The surface this binder covers is almost entirely helical: two stretches of an ABM domain-containing protein from Sphingomonadales, with a little adjoining loop. It offers a patch of nonpolar side chains, accompanied by positively charged lysine and arginine residues. The binder is a nanobody of 118 residues.

Target sequence: MISTIVRFKLAPGETHEEALEEIKKTIPIYQAAAPALIRKAIHLDAEAGVGRSIYLWADRASAEAFFARASEMIKAKTGHAPDVEYLDCDIVVDNQSGDVIFN

Starting nanobody: EVQLQESGGGLVQAGGSLRLSCAASGSDSPILVMGWYRQAPGKQREVVAVINDGGGTIYVDSVKGRFTISRDNAKNTVYLQMNSLKPEDTAVYYCNVIKEDDWTKQEWGKGTLVTVSS

Modelled complex:
Amino acid sequence: MISTIVRFKLAPGETHEEALEEIKKTIPIYQAAAPALIRKAIHLDAEAGVGRSIYLWADRASAEAFFARASEMIKAKTGHAPDVEYLDCDIVVDNQSGDVIFN
Amino acid sequence: EVQLQESGGGLVQAGGSLRLSCAASGSDSPILVMGWYRQAPGKQREVVAVINDGGGTIYVDSVKGRFTISRDNAKNTVYLQMNSLKPEDTAVYYCNVIKEDDWTKQEWGKGTLVTVSS
């Protein structure tokens, strides 16, 4: 398993609600990335004008393939590739399933 | 400019089957995601099933094991095979696509009515 963290900027003056409505439009993309994409959490801080997405992936290859496509779209739209941090998961504690996964 | 044509809706008895189709034309970029949504009278539109261009799928829990989404990438067409239909599946079913070049722009069909009689 591998985690990825993506930090992004909101549009100037964008409210939390406006940013949330735009992000909701992308939900089908992440739903259709199952089962390789296990979980995604999106964090918005409209006062600071930033957001952060935290992903949990089944494997690195799936994460890399996803962000290769996403980077091309984001760079074409914004002029900048997204900043993607890759973090190998040593231990996963999942209290909903009751699983503890050692990697 | 994407144009979406839905077909295959109609009236069916509970326990019956229908197959919905939606052809997308006029897309100037590859279609990343195709999906089916439904809206019952007095309710909000909800996701039914979504499929990406590599065959990754997700279903709402209430249709798992009964409905199957598929797509033909060469025809830019998405299908929904609906088996073991129930009266609560009665809704207008909408086709939806997301193009690869704009992940925040959902394109919608006009919808096709599915009525399941008891």

Residues are numbered sequentially along each chain, without an antibody numbering scheme. All the structures and effects described here are model-based predictions, and none has been tested experimentally.

In the starting design, the nanobody's L32 and V33, in CDR1, rest on the target's I29. From CDR2, V50 meets the target's P28 and I58 meets its Q31, while N52 lies against its A32 and hydrogen bonds to that residue's backbone. From CDR3, I98 covers the target's P28 and I29, and W103 reaches across its I29, F66, A70 and M73.

Polar contacts complete the interface. The nanobody's D53 and E100 form salt bridges with the target's R69, and D102 forms one with its K77. The nanobody's T104 hydrogen bonds to that same lysine, and Q106 to the backbone of the target's K25.

Each candidate carries one mutation, chosen by a script, and is compared with the reference, meaning the best design so far. The starting design is the first reference.

## Candidate 1: V33I

V33I is worth a look, because it is predicted to impair binding severely. In the reference, this CDR1 valine packs against the target's I29. With isoleucine, the model cannot place the nanobody confidently, so there are no new contacts to inspect.

Isoleucine keeps the branched, nonpolar character of valine and adds just one carbon. One reading is that the space beside the target's I29 is already full. V33 stays.

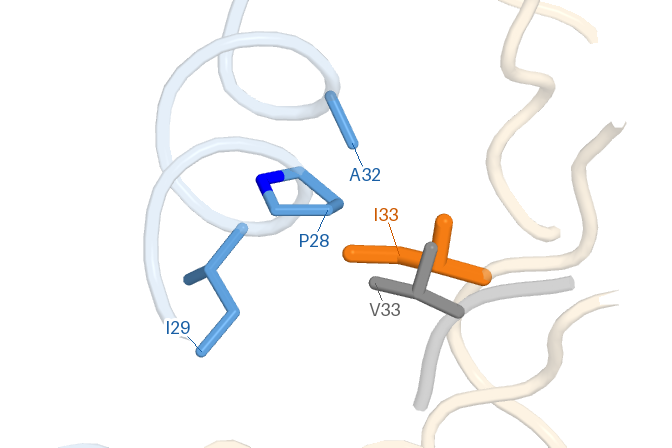
The V33I site beside the target's P28, I29 and A32, with the old side chain in gray, the new one in orange and target residues in blue. Throughout, dashed lines are the polar contacts of just the one model drawn; the discussion ignores those that don't recur across predictions.

## Candidate 2: I51F

On the matter of I51F, predicted binding suffers badly. The original CDR2 isoleucine only grazes the target's A32, and the phenylalanine version yields no reliable complex.

So faint a contact does not explain the loss. In nanobodies this position usually faces into the fold, so a bulky ring might disturb the loop that presents N52 and D53 to the target. The mutation is dropped.

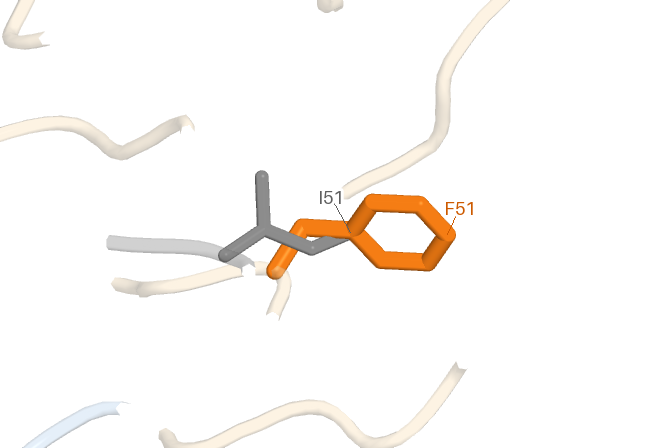
A close-up of I51F, with no target residue near enough to be drawn.

## Candidate 3: D101V

Next to be evaluated is D101V, and the resulting nanobody is predicted to be a far looser binder than the reference. The CDR3 aspartate has only a glancing contact with the target's M73, and with valine the binding arrangement becomes uncertain.

A nonpolar residue near methionine sounds reasonable, and the contacts leave the result unexplained. The aspartate may help shape the loop, or add to a negative charge that suits this lysine- and arginine-bearing surface. D101 is retained.

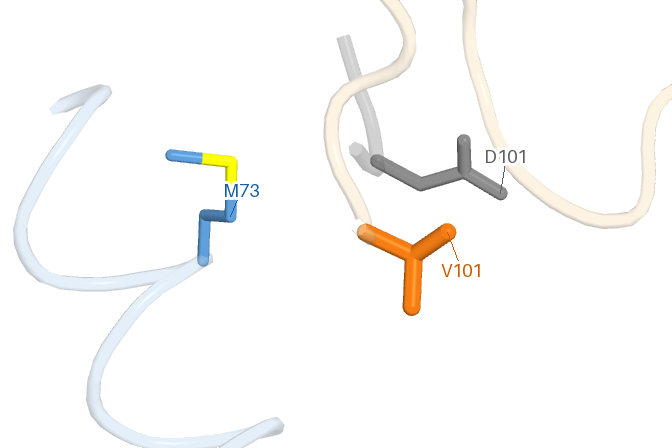
The D101V site, shown with the target's M73.

## Candidate 4: T57Q

When it comes to T57Q, predicted binding gets better. This CDR2 position lies at the edge of the interface, where threonine brushes the target's A32 and A34, and glutamine does no more than that.

The visible change is over in CDR3, where the nanobody's Q106 now packs against the target's K25. The longer polar side chain may let the nanobody settle a little differently, but its own contacts do not account for the gain. T57Q is carried forward in the new reference.

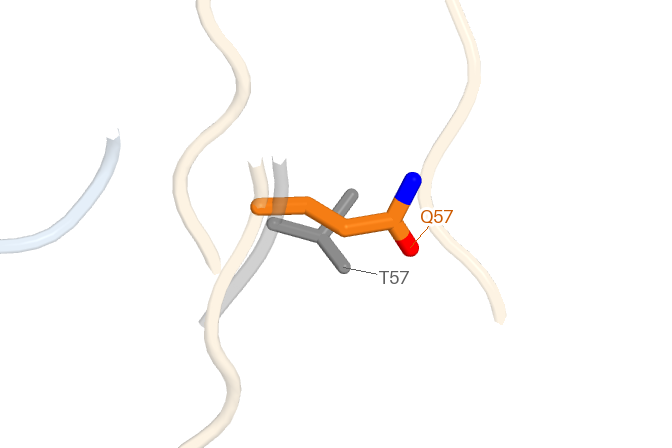
A close-up of T57Q, where no target residue lies within drawing range.

## Candidate 5: G56L

With G56L introduced, the predicted affinity falls steeply. The CDR2 glycine sits at the fringe of the target's A32 and A34, hardly in contact. Once it becomes leucine, the model finds no convincing way to dock the nanobody.

Glycine takes up minimal room and can adopt backbone angles that other residues find costly. Leucine could therefore crowd the target or strain the loop, and the reference keeps G56.

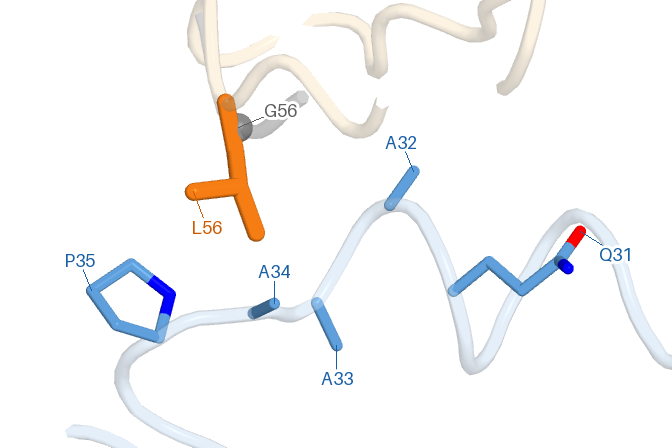
G56L laid onto the earlier design's pose, with the target's Q31, A32, A33, A34 and P35.

## Candidate 6: W103I

The expected effect of W103I on affinity is strongly detrimental. This CDR3 tryptophan spans the target's I29, F66, A70 and M73, linking both helical stretches. The isoleucine variant has no dependable placement on the target.

Isoleucine is hydrophobic too, but it is much smaller and lacks a broad, flat face. It probably cannot cover the same patch. The tryptophan remains.

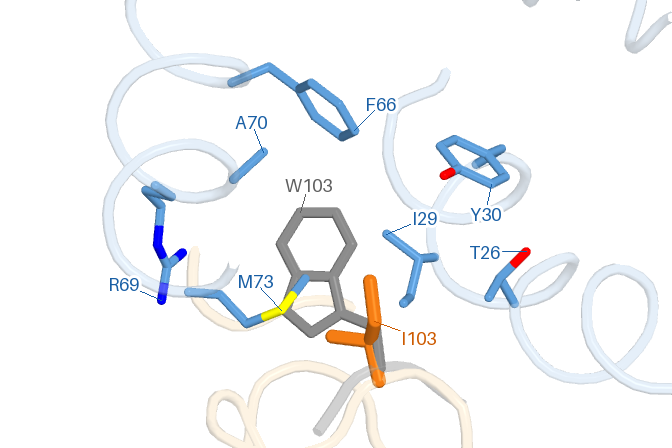
W103I superimposed on the earlier design's pose, among the target's T26, I29, Y30, F66, R69, A70 and M73.

## Candidate 7: Q106Y

Q106Y deserves attention, because it is predicted to weaken binding greatly. In the reference, this CDR3 glutamine both lies against the target's K25 and hydrogen bonds to its backbone. With tyrosine, no trustworthy complex emerges.

Tyrosine can donate a hydrogen bond, but from the far end of a rigid ring. It seems unlikely to reach the backbone the way glutamine's flexible side chain does, and its bulk may add to the difficulty. Q106 is kept.

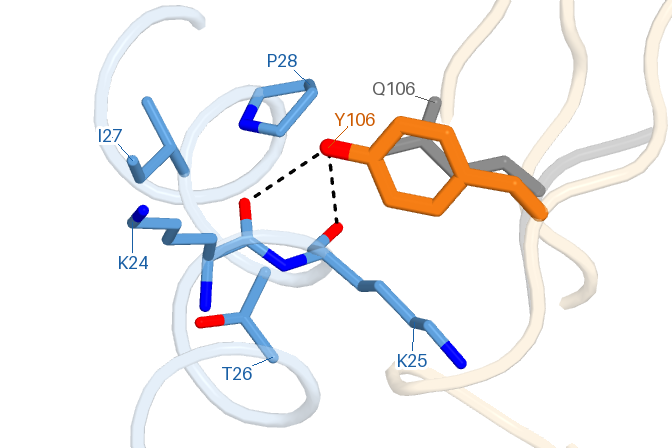
The Q106Y site alongside the target's K24, K25, T26, I27 and P28.

## Candidate 8: T104I

As for T104I, binding suffers heavily in the prediction. This CDR3 threonine hydrogen bonds to the target's K77 in the starting design, though in the current reference it only skims E22, K25, T26 and K77. Isoleucine leaves the nanobody's position unresolved.

Those neighbors are all charged or polar. Replacing a small hydroxyl-bearing side chain with a larger hydrocarbon plausibly suits them poorly, although such light contacts cannot establish the cause. The mutation is set aside.

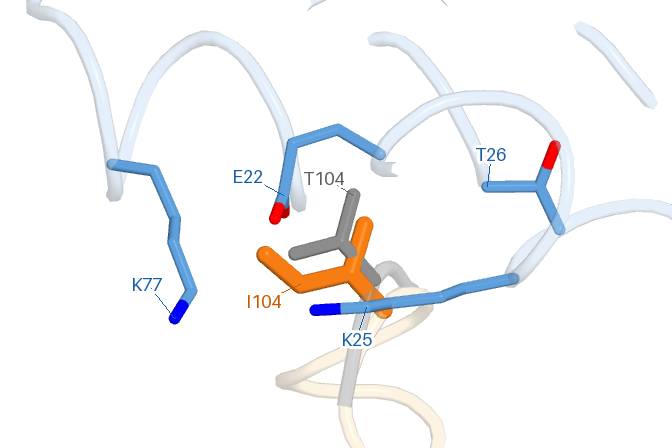
The T104I site with the target's E22, K25, T26 and K77.

## Candidate 9: G56D

Here G56D is under evaluation, and it gives a much looser predicted binder than the reference. The glycine's slight contact with the target's A32 and A34 gives way to a complex the model cannot settle on.

Those alanines offer no charged partner for aspartate. Since nonpolar leucine also fares badly here, though, the more economical inference is that the position needs glycine's small size or backbone freedom. G56 stays in place.

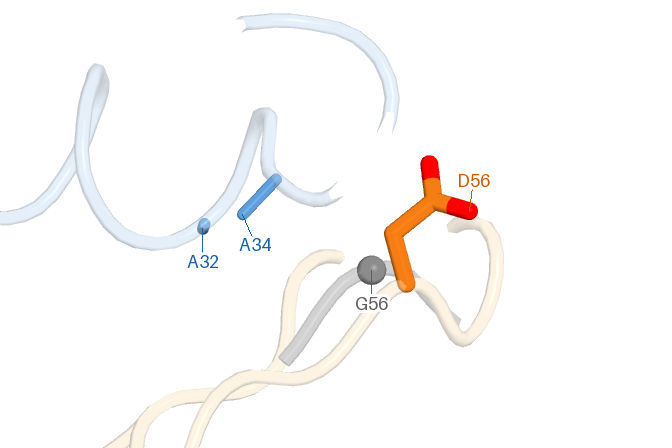
The G56D site next to the target's A32 and A34.

## Candidate 10: I98L

Turning to I98L, computed binding gets far worse. The CDR3 isoleucine sits against the target's P28 and I29, whereas the leucine variant cannot be positioned with confidence.

These side chains have the same atoms and differ in where they branch. That suggests shape matters as well as hydrophobicity, either for fitting against the target or for supporting the base of the loop. I98 is preserved.

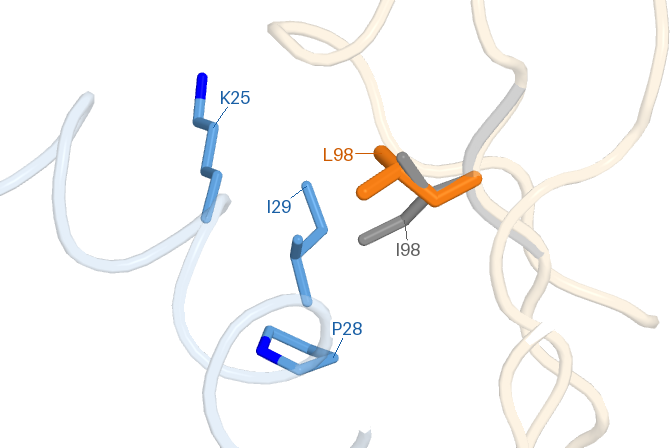
I98L placed on the earlier design's pose, with the target's K25, P28 and I29.

## Candidate 11: L32F

With L32F in place, the predicted affinity rises. Leucine at this CDR1 position packs against the target's I29, and phenylalanine keeps that contact while extending to R69. Elsewhere, the nanobody's T104 gains packing against the target's T26.

An aromatic ring suits a spot between isoleucine and arginine, since it can lie against the hydrocarbon portions of both and may interact favorably with arginine's positive charge. That added coverage is a likely source of the gain. L32F joins T57Q in the reference.

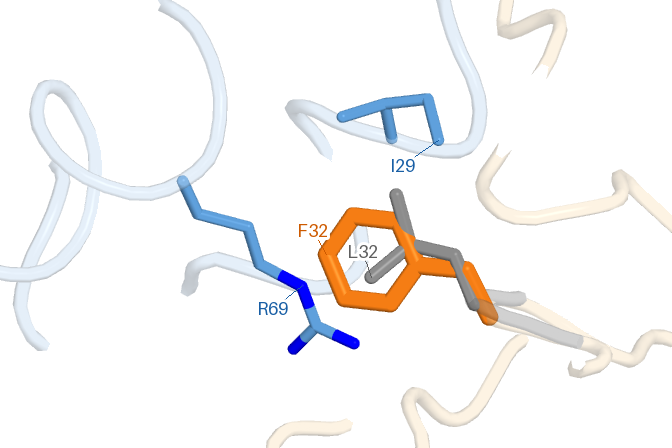
The L32F site with the target's I29 and R69.

## Candidate 12: Q106T

For Q106T, the expected effect on affinity is detrimental. Threonine still packs against the target's K25, but glutamine's hydrogen bond to that residue's backbone is gone. The nanobody's T104 also loses its packing against the target's T26.

Threonine is probably too short to reach the backbone. Together with the larger predicted loss for tyrosine, this suggests that the position benefits from glutamine's particular combination of reach, flexibility and an amide group. The reference is unchanged.

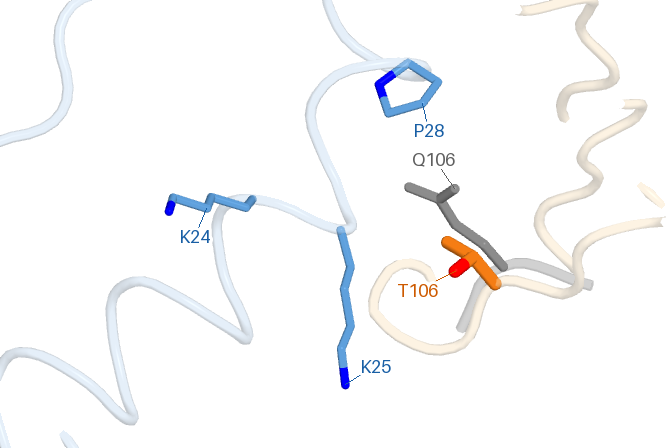
The Q106T site beside the target's K24, K25 and P28.

## Candidate 13: W103S

W103S merits a look, because it sharply impairs modelled binding. Where tryptophan covers the target's I29, F66, A70 and M73, serine leaves the model without a credible bound arrangement.

A tiny polar side chain would leave much of that nonpolar patch uncovered. Isoleucine is no substitute either, so the common factor appears to be the loss of the large ring system. W103 is retained.

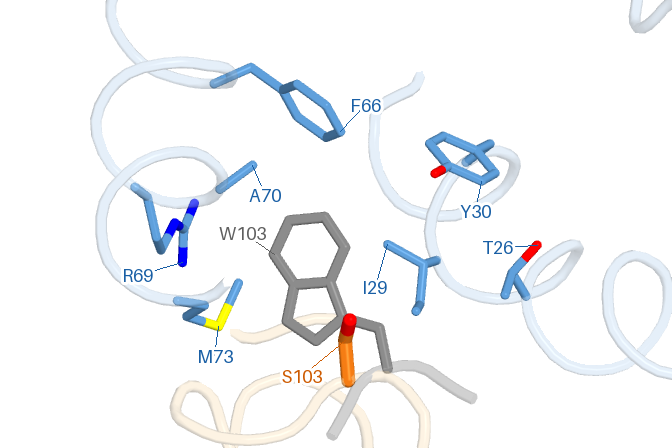
W103S overlaid on the earlier design's pose, with the target's T26, I29, Y30, F66, R69, A70 and M73.

## Candidate 14: D53N

In the case of D53N, predicted binding suffers greatly. The CDR2 aspartate forms a salt bridge with the target's R69, and the asparagine variant produces no well-defined complex.

Asparagine is nearly the same size and can still hydrogen bond, but it is neutral. The negative charge therefore looks important, even with the nanobody's E100 available to pair with the same arginine. D53 stays.

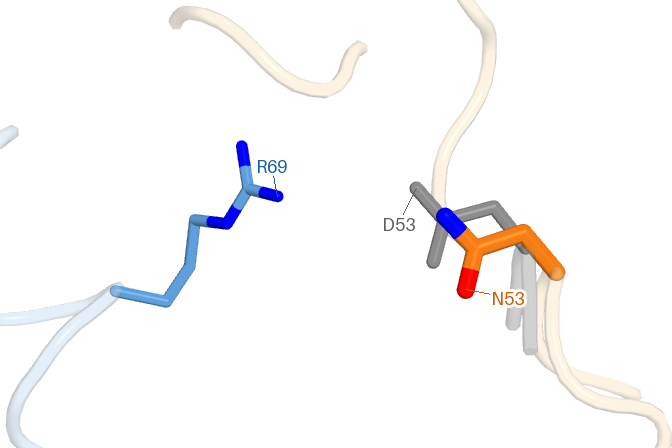
The D53N site and the target's R69.

## Candidate 15: G56W

The mutation being evaluated is G56W, and the result is expected to bind far more loosely than the reference. Glycine makes only marginal contact with the target's A32 and A34, and with tryptophan the model has no clear placement for the nanobody.

Aliphatic, acidic and aromatic replacements all give large predicted losses here. This supports the idea that adding a side chain is itself the problem, through crowding or loop strain. The glycine is kept.

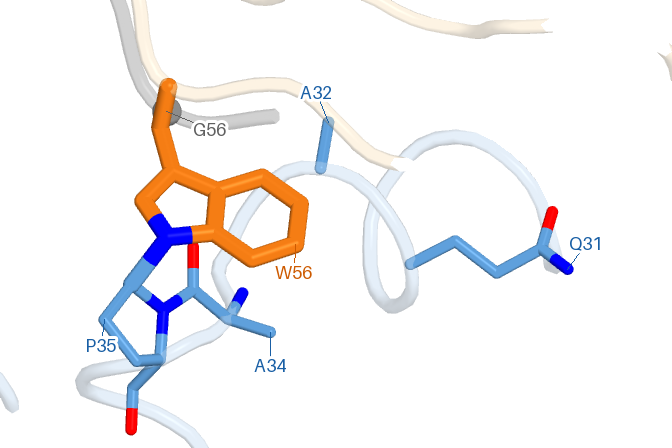
The G56W site with the target's Q31, A32, A34 and P35.

## Candidate 16: I58W

Now, when it comes to I58W, modelled binding gets better. Both isoleucine and tryptophan at this CDR2 position pack against the target's Q31. Meanwhile, the nanobody's V33 gives up packing it had against the target's A32.

With no new partner gained, the contacts alone do not explain the improvement. Tryptophan's flat face may simply cover the glutamine side chain more fully. I58W is carried forward.

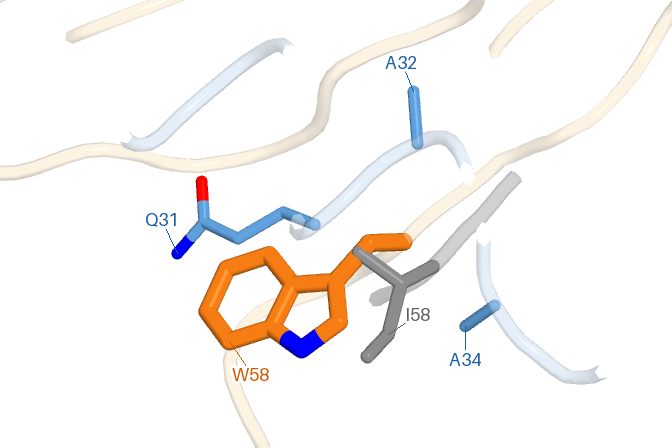
The I58W site with the target's Q31, A32 and A34.

## The resulting design

The best design overall is L32F/T57Q/I58W. It is predicted to bind far better than the starting nanobody, and its interface is modelled with confidence.

Final nanobody: EVQLQESGGGLVQAGGSLRLSCAASGSDSPIFVMGWYRQAPGKQREVVAVINDGGGQWYVDSVKGRFTISRDNAKNTVYLQMNSLKPEDTAVYYCNVIKEDDWTKQEWGKGTLVTVSS

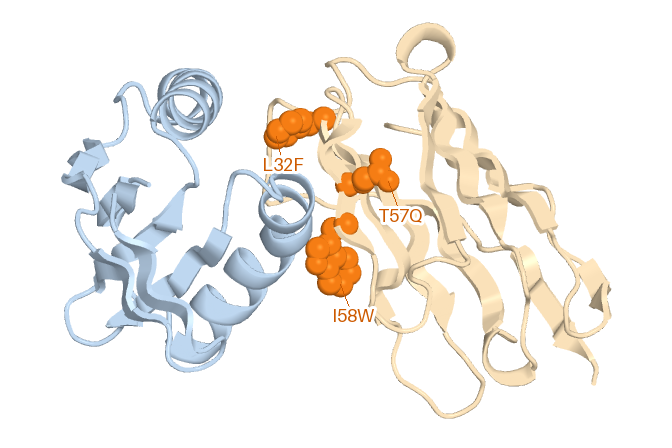
The whole final complex, with the target in pale blue, the binder in pale orange and the side chains that differ from the start as orange spheres.

## What this target wants

The predictions favor close nonpolar packing around the target's P28 and I29, with the nanobody's V33 and I98 keeping their exact shapes. They favor a large aromatic at binder position 103, where tryptophan covers the target's I29, F66, R69, A70 and M73. Aromatics are also preferred at position 32, against the target's I29 and R69, and at position 58, against its Q31.

Around that core, the favored design matches the target's positive charges with acids: D53 and E100 for R69, and D102 for K77. It also hydrogen bonds to the target's backbone, through N52 at A32 and Q106 at K25. Among these polar contacts, only D53 and Q106 are probed by mutation. Glutamine is preferred to threonine at binder position 57, for reasons that remain unclear.

The predictions argue against shrinking the nanobody's W103, neutralizing D53, replacing Q106 with tyrosine or threonine, or giving G56 a side chain. They also disfavor phenylalanine at position 51 and nonpolar swaps at D101 and T104. On this target, a residue that makes little contact is not necessarily free to change.